Interviewer: The target is a helix-turn-helix transcriptional regulator from Rhodococcus.
Target sequence: MAANPRLVDTRELAAILGVHRSTILRGRHTHPLYRKGFKLSGNNSPLKWLRADVDKYLAEQRKAAS
Starting binder, the first reference: HHHHQDTPDQRRLRRPMRKLERQNLAQLRRKLRRARRRGRPEDVARAERLIARIKTAYRAAIAGKPAHDEAQRLVDEANAVLQ

Backbone model:
């Protein structure tokens, strides 16, 4: 299980969270994780997330559930 | 209202790309110190040259050039050299 820092795209994020990509896109600007997405080269480039931001969100969700 | 050299894309990308760069460089520098302690001078020299190129690639990516894939490839190579 590599801990290397990297970028995550929308498809991978959907798989990690167990949601459809449309769920991510609907909350793109309001959801606490989805709004952290950014584009590398303009409006036509894919959305990316820092893996560290995804991991932090998941850790916060696990804490809130306990 | 003078333009500094930043475009809107550069302003949006600077923070996340710098964070990604800092995380990868921190990991590589830790591995470099280990390689130095273990007497691996050729691997250290090769990794140091890769690290210089990694920084250049992240700077280009922050400037909006399509350099992220190259930066990632170089990071993967440096990690492999220092394994």
């Amino acid at each position: 299980m590599a801990a290397n820092p990297r970028l995550v795209d929308t498809r991978e994020l959907a798989a990690i969270l167990g949601v459809h990509r449309s769920t991510i896109l609907r909350g793109r600007h309001t959801h606490p994780l989805y709004r952290k997405g950014f584009k590398l080269s303009g409006n036509n480039s894919p959305l990316k997330w820092l893996r560290a931001d995804v991991d932090k969100y998941l850790a916060e969700q696990r804490k809130a559930a306990s | 209202h003078h333009h500094h050299q930043d475009t809107p894309d550069q302003r949006r990308l600077r923070r996340p790309m710098r964070k990604l760069e800092r995380q990868n460089l921190a990991q590589l520098r830790r591995k470099l110190r280990r390689a130095r302690r273990r007497g691996r001078p050729e691997d250290v020299a090769r990794a140091e040259r890769l690290i210089a190129r990694i920084k250049t690639a992240y700077r280009a990516a922050i400037a909006g050039k399509p350099a992220h894939d190259e930066a990632q490839r170089l990071v993967d190579e440096a990690n492999a050299v220092l394994q």
Every structure and every outcome discussed here is computed by a structure prediction model, and no assay has measured any binding. The first trial is R73K, in helix 3 of the binder. How does it fare?

Designer: It scores level with the reference, which stays as it is. Neither R73 nor K73 has a steady contact with the target. The mutation also keeps the positive charge, so a neutral result is unsurprising.

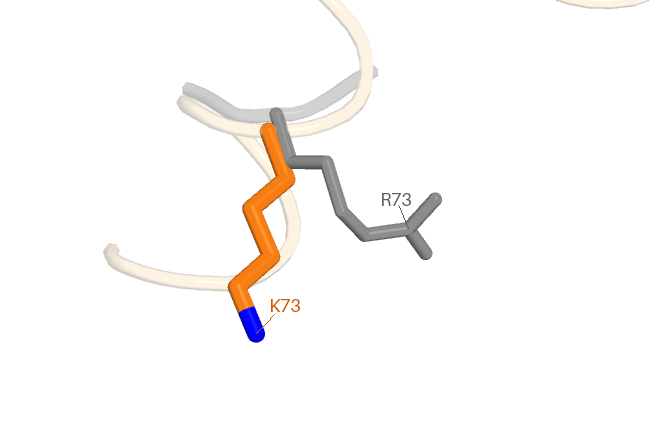
R73K, with the old side chain in gray and the new one in orange; no target residue, which would be blue, is close enough to be drawn. Only one of the repeated predictions is pictured each time, with dashes for its possible hydrogen bonds; the text goes by what most predictions agree on, which may be fewer bonds.

Interviewer: Next, four mutations together, all in helix 1: D9Y, P16Y, L20H and Q23Y.

Designer: The group is inferior by the score, so the reference stays. In the reference, P16 lies against the target's F38 and L50, L20 fills a pocket lined by P5, R6, L7 and L50, and Q23 rests on P5. D9 makes only slight contact with G42. With all four changed, the model no longer settles on a reliable placement. Swapping greasy L20 for the more polar histidine may contribute, but the trial can't separate the four.

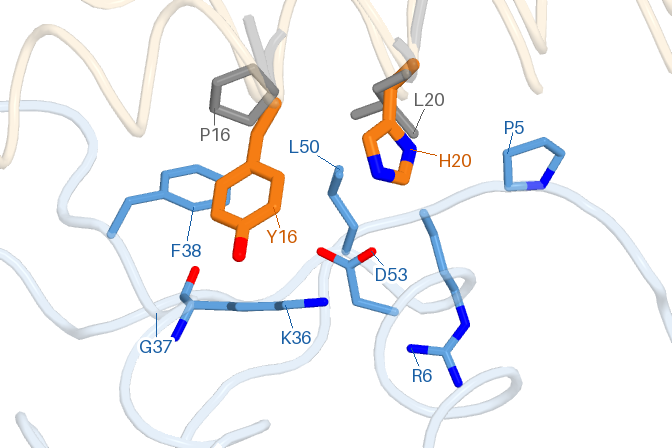
L20H and P16Y laid onto the earlier design's pose, with target residues P5, R6, K36, G37, F38, L50 and D53.

Interviewer: L20E puts a single mutation at one of those positions. What does the model say?

Designer: It is predicted to weaken binding by a large margin, and the reference is kept. L20 sits among the target's P5, R6, L7 and L50. With E20, the model finds no placement it trusts. The likely reason is that a negative charge is a poor substitute for a greasy side chain in a mostly nonpolar pocket.

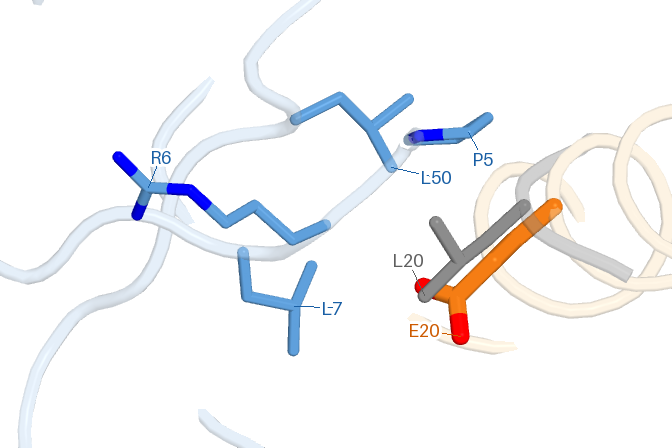
L20E laid onto the earlier design's pose, with target residues P5, R6, L7 and L50.

Interviewer: Now helix 2, with A61V.

Designer: This one scores far above the reference and replaces it. A61 has no steady contact with the target, while V61 just reaches the target's L40. Valine's extra nonpolar bulk probably suits that leucine, though so light a touch hardly accounts for so large a gain. One feature of the new pose looks unhelpful: the binder's R12 now lies near the target's R28, and the two carry like charges.

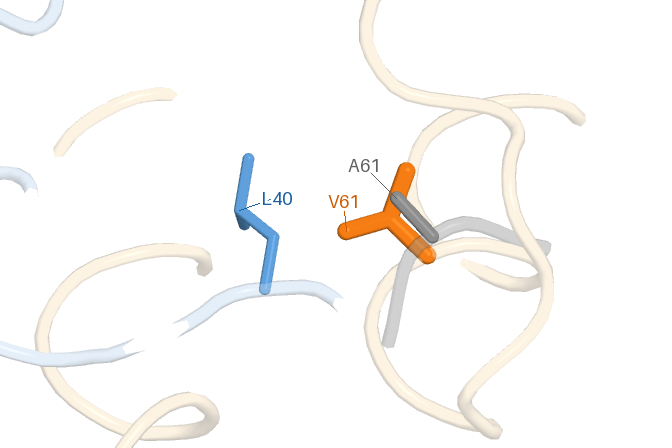
A61V, with target residue L40.

Interviewer: On that new reference, four helix 1 mutations come together: D9T, M17W, Q23F and N24I.

Designer: They are predicted to impair binding severely, and the reference stays. Before the change, M17 packs against the target's F38 and L40, Q23 and N24 both rest on P5, and D9 lightly touches K39, G42 and N43. Afterward, no dependable pose remains. The new side chains are mostly bulkier and more hydrophobic, which may not fit here, but no single mutation can be blamed.

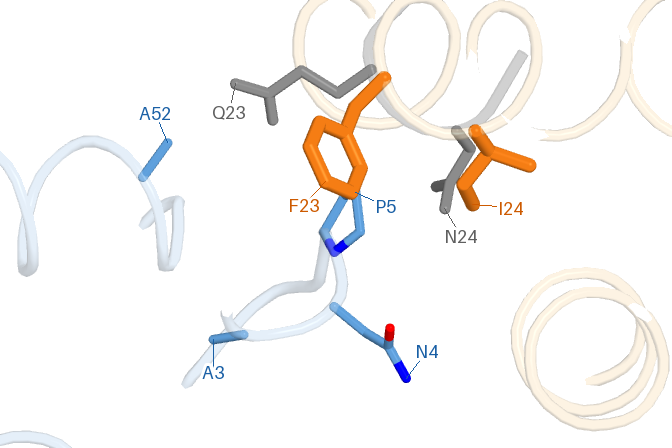
Q23F and N24I laid onto the earlier design's pose, with target residues A3, N4, P5 and A52.

Interviewer: Further along helix 1 is Q27M. Does losing a polar group matter?

Designer: Apparently not: the mutation is predicted to be harmless, scoring about the same, and the reference is unchanged. Q27 hydrogen-bonds to the target's N4. M27 gives that up but packs on N4 and its neighbour P5. The new nonpolar contact may make up for the lost hydrogen bond.

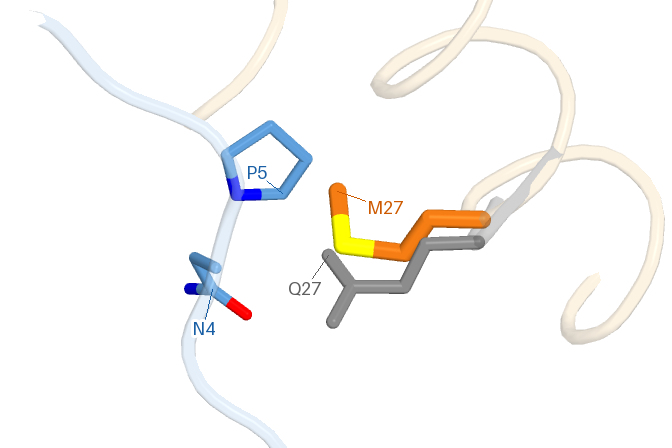
Q27M, with target residues N4 and P5.

Interviewer: Another group: L20M, Q23A and Q27R in helix 1, plus H68D in helix 3.

Designer: By the score it is far inferior, so the reference holds. The original side chains cover a broad stretch of the target: L20 on P5, R6, L7 and L50, Q23 on P5, Q27 bonded to N4, and H68 against L7 and L40. The modelled complex loses its reliable pose when all four change. Placing the charge of D68 beside two leucines is one plausible cost, but the group doesn't isolate it.

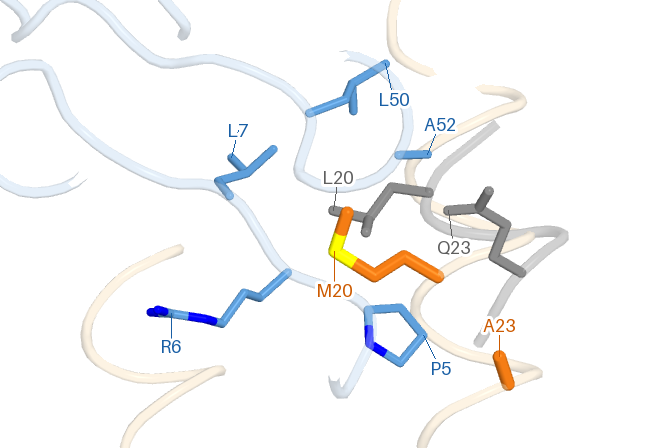
L20M and Q23A, with target residues P5, R6, L7, L50 and A52.

Interviewer: P16E is a single mutation in helix 1. How does it score?

Designer: Far below the reference, which is retained. P16 packs against the target's F38 and L50, both nonpolar. E16 brings a negative charge to that spot, and the model has no confidence in where the binder then sits. Charge against a greasy surface is the probable problem.

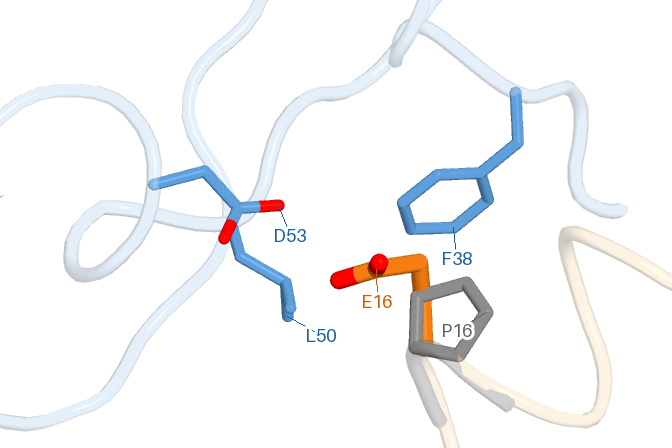
P16E laid onto the earlier design's pose, with target residues F38, L50 and D53.

Interviewer: The next trial combines D9E, R12L, L13R and L20E, all in helix 1.

Designer: The combination is predicted to be very harmful, and the reference stays. R12L does remove the like-charge approach to the target's R28. But L13R swaps a leucine that packs on the target's L40 for a positive charge, and L20E has already failed alone, on an earlier reference. D9's light contacts with K39, G42 and N43 are no longer reliably placed either. L20E may well drive the result, though the shares of the others are unknown.

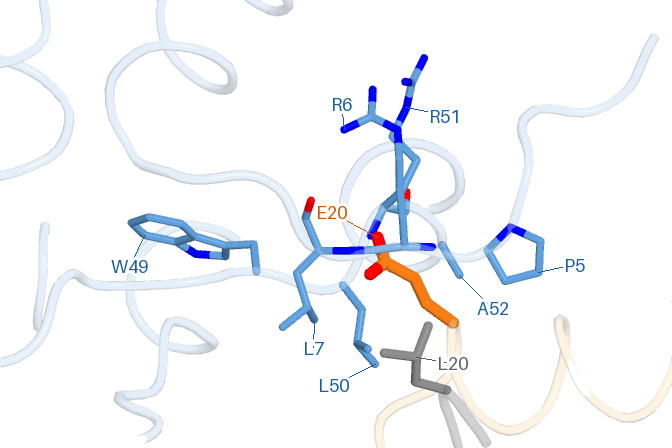
L20E laid onto the earlier design's pose, with target residues P5, R6, L7, W49, L50, R51 and A52.

Interviewer: M17L exchanges one nonpolar side chain for another. Is that a safe move?

Designer: No, it scores far below the reference, which remains in place. M17 packs on the target's F38 and L40, whereas L17 leaves the model without a trustworthy pose. Since both side chains are hydrophobic, polarity can't explain the drop. Methionine's longer, more flexible shape may matter, but the contacts alone don't prove it.

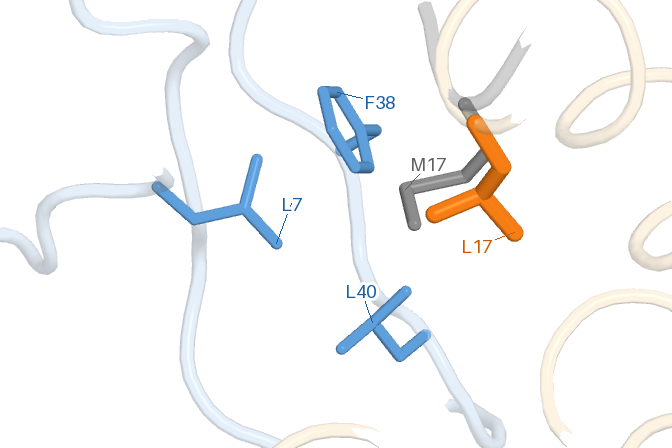
M17L, with target residues L7, F38 and L40.

Interviewer: Back to position 27, this time with Q27A.

Designer: The mutation is predicted to weaken binding, and the reference is not replaced. Q27's hydrogen bond to the target's N4 disappears, and the short A27 side chain makes no steady contact in its place. Methionine, which also lacks the hydrogen bond, still touches the target and costs nothing. That suggests some contact here is worth more than none.

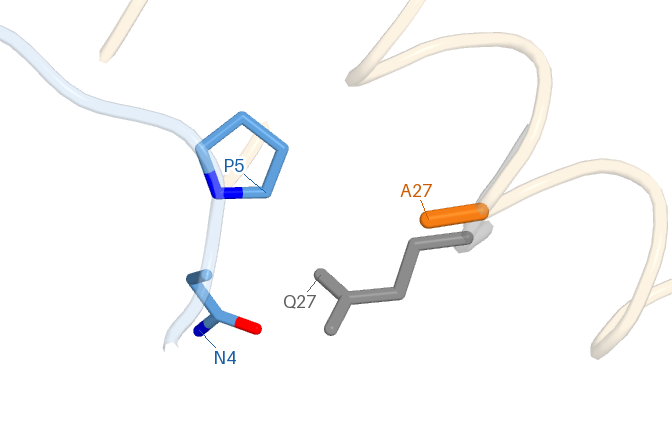
Q27A, with target residues N4 and P5.

Interviewer: What about L13M, also in helix 1?

Designer: It is superior by the score and becomes the new reference. L13 packs on the target's L40, while M13 packs on F38 instead. The longer methionine may suit the aromatic ring of F38, and the site stays nonpolar.

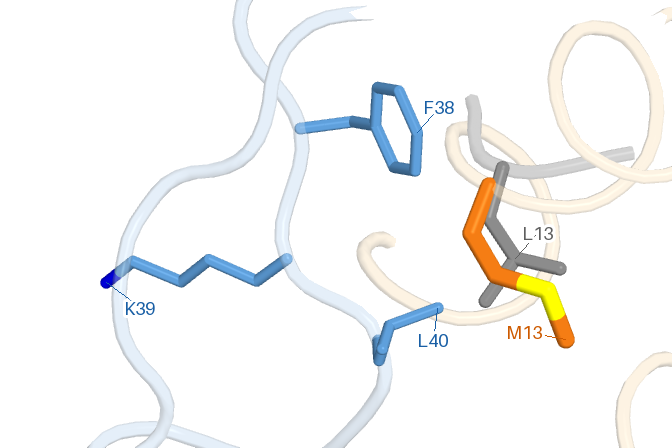
L13M, with target residues F38, K39 and L40.

Interviewer: T56V sits in helix 2. Does it change anything?

Designer: Hardly: it scores about the same, and the reference carries on. Neither T56 nor V56 has a steady contact with the target. The two side chains are also similar in size, so a neutral prediction is reasonable.

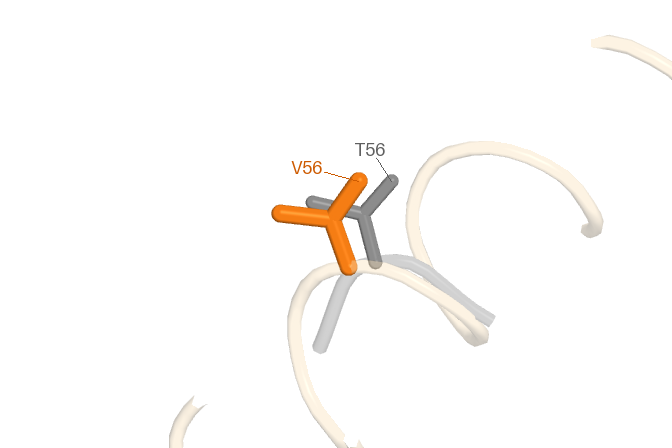
T56V, with no target residue close enough to be drawn.

Interviewer: And P8A, near the start of helix 1?

Designer: That is predicted to be harmless too, with no real difference in score and no change of reference. P8 has no steady contact with the target, and neither does A8, so there is no interface contact to lose.

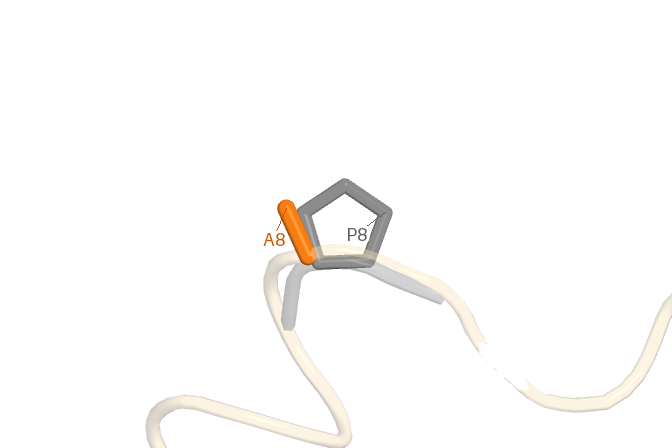
P8A, with no target residue close enough to be drawn.

Interviewer: Four mutations again: D9E, R12D and Q23L in helix 1, with Q72Y in helix 3.

Designer: Together they are predicted to impair binding badly, so the reference is kept. Yet some contacts improve. Q72 only brushes the target's P5 and R6, while Y72 packs on R6 and L7 and hydrogen-bonds to the backbone of L7. L23 still rests on P5, as Q23 did. On the other side, D9 loses its packing on K39, and R12 loses a slight contact with F38. The gains evidently don't offset the group's costs, and which mutation costs most is unresolved.

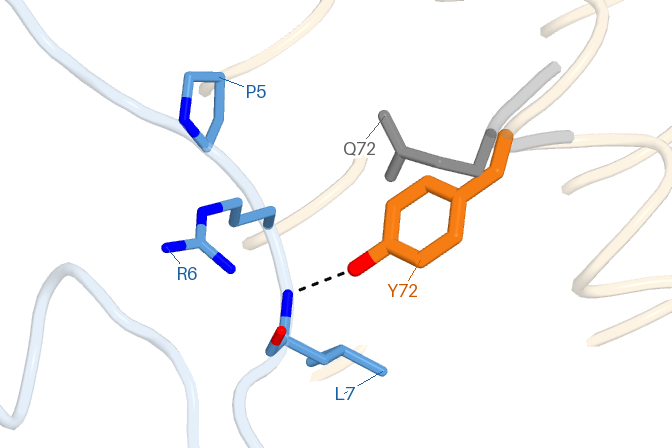
Q72Y, with target residues P5, R6 and L7.

Interviewer: V81L is close to the end of helix 3. What is its effect?

Designer: None worth noting; the score matches the reference, which stays. V81 and L81 both lack steady contact with the target. The swap also keeps a nonpolar side chain, so little is disturbed.

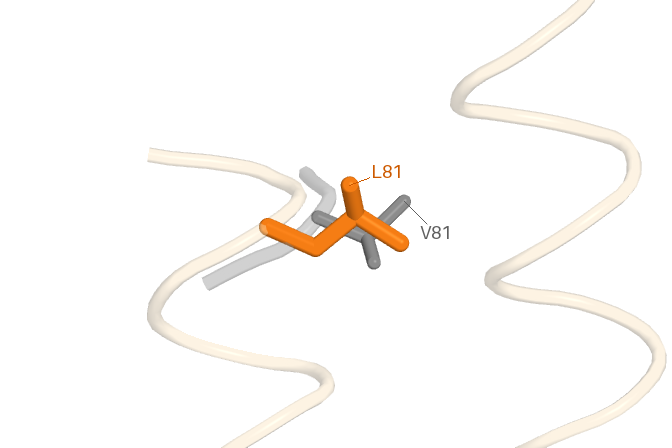
V81L, with no target residue close enough to be drawn.

Interviewer: A67G lies in the loop before helix 3. What happens there?

Designer: It scores far below the reference, which is retained. A67 has no steady contact with the target, yet with G67 the model loses confidence in the whole pose. The contacts don't explain why.

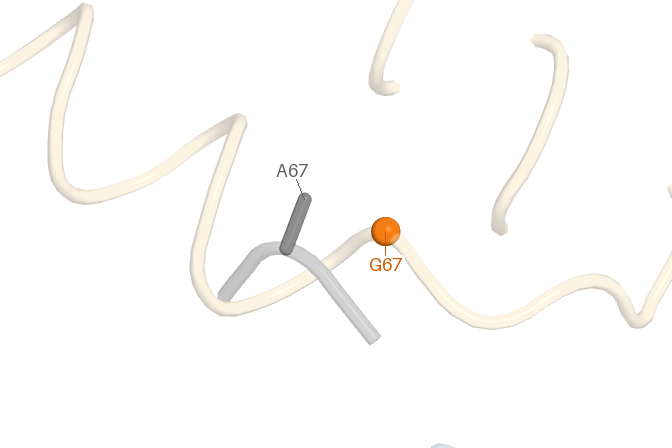
A67G, with no target residue close enough to be drawn.

Interviewer: Position 27 once more, with Q27N.

Designer: The prediction is neutral, and the reference stands. Q27 hydrogen-bonds to the target's N4, while the shorter N27 only grazes N4 and P5. Even that light contact seems to be enough here, unlike the missing contact of alanine.

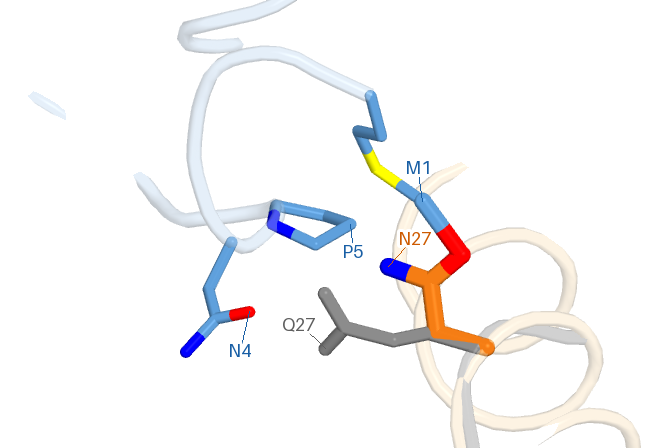
Q27N, with target residues M1, N4 and P5.

Interviewer: Now E21V in helix 1, T56V in helix 2, A67G in the loop and R73K in helix 3, all at once.

Designer: The group is predicted to strengthen binding, and it becomes the new reference. None of the four positions touches the target steadily before or after, but the pose shifts. D9 now packs on the target's F38 and hydrogen-bonds to the backbone of K39, and Q10 hydrogen-bonds to the backbone of L40. In exchange, P16 loses F38 and L50, and M17 loses F38. T56V and R73K are neutral alone and A67G is harmful alone, while E21V has no trial of its own. The gain therefore belongs to the combination, and the contacts don't show how it arises.

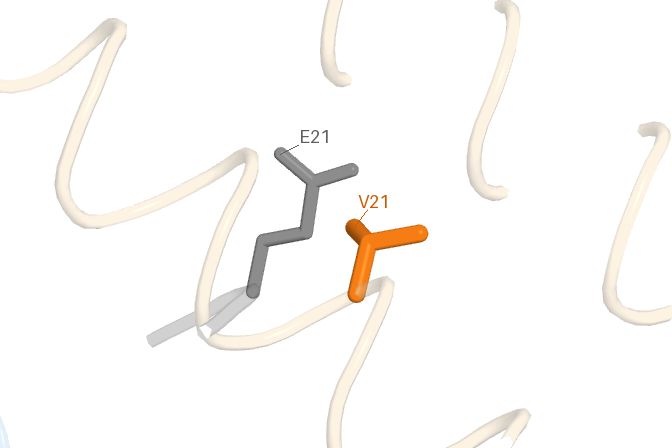
E21V, with no target residue close enough to be drawn.

Interviewer: Which design is best overall?

Designer: This last reference, which scores far above the starting binder. It carries L13M, E21V, T56V, A61V, A67G and R73K.
Final sequence: HHHHQDTPDQRRMRRPMRKLVRQNLAQLRRKLRRARRRGRPEDVARAERLIARIKVAYRAVIAGKPGHDEAQKLVDEANAVLQ

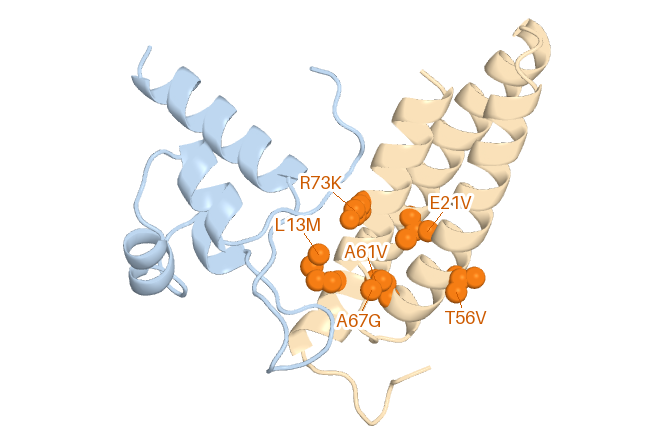
The whole final complex, with the target in pale blue, the binder in pale orange and the side chains that differ from the start as orange spheres.

Interviewer: So what does this target want from a binder?

Designer: The predictions favor a nonpolar core on helix 1, ringed by well-placed polar groups. In the final model, M13 covers the target's F38 and L50, M17 covers L7 and L40, and L20 covers P5, R6 and L7. Position 20 should stay greasy: glutamate fails there alone, while histidine and methionine fail only within groups. Position 17 favors methionine, since even leucine is harmful. Position 13 prefers methionine to leucine. At position 16, avoid glutamate, although the final pose no longer relies on P16 for contact.

Interviewer: And the polar side chains?

Designer: D9 and Q10 hydrogen-bond to the backbones of the target's K39 and L40. N24 bonds to N4 and to the backbone of P5, and Q72 to the backbone of L7. The target's positive charges call for negative partners: D69 pairs with K48, and D76 with R6. Every group that replaces D9 scores worse, so keeping it is sensible, though not proven. Position 27 tolerates glutamine, methionine or asparagine, but alanine is weaker.

Interviewer: What about the rest of the binder?

Designer: V61 and H68 add contact around L40, and small nonpolar bulk at 61 is strongly favored. Conservative changes at positions 8, 56, 73 and 81, away from the target, are neutral alone. Position 67 is the caution: glycine is harmful alone yet present in the best design, so a residue that touches nothing can still matter, and its effect can depend on its companions.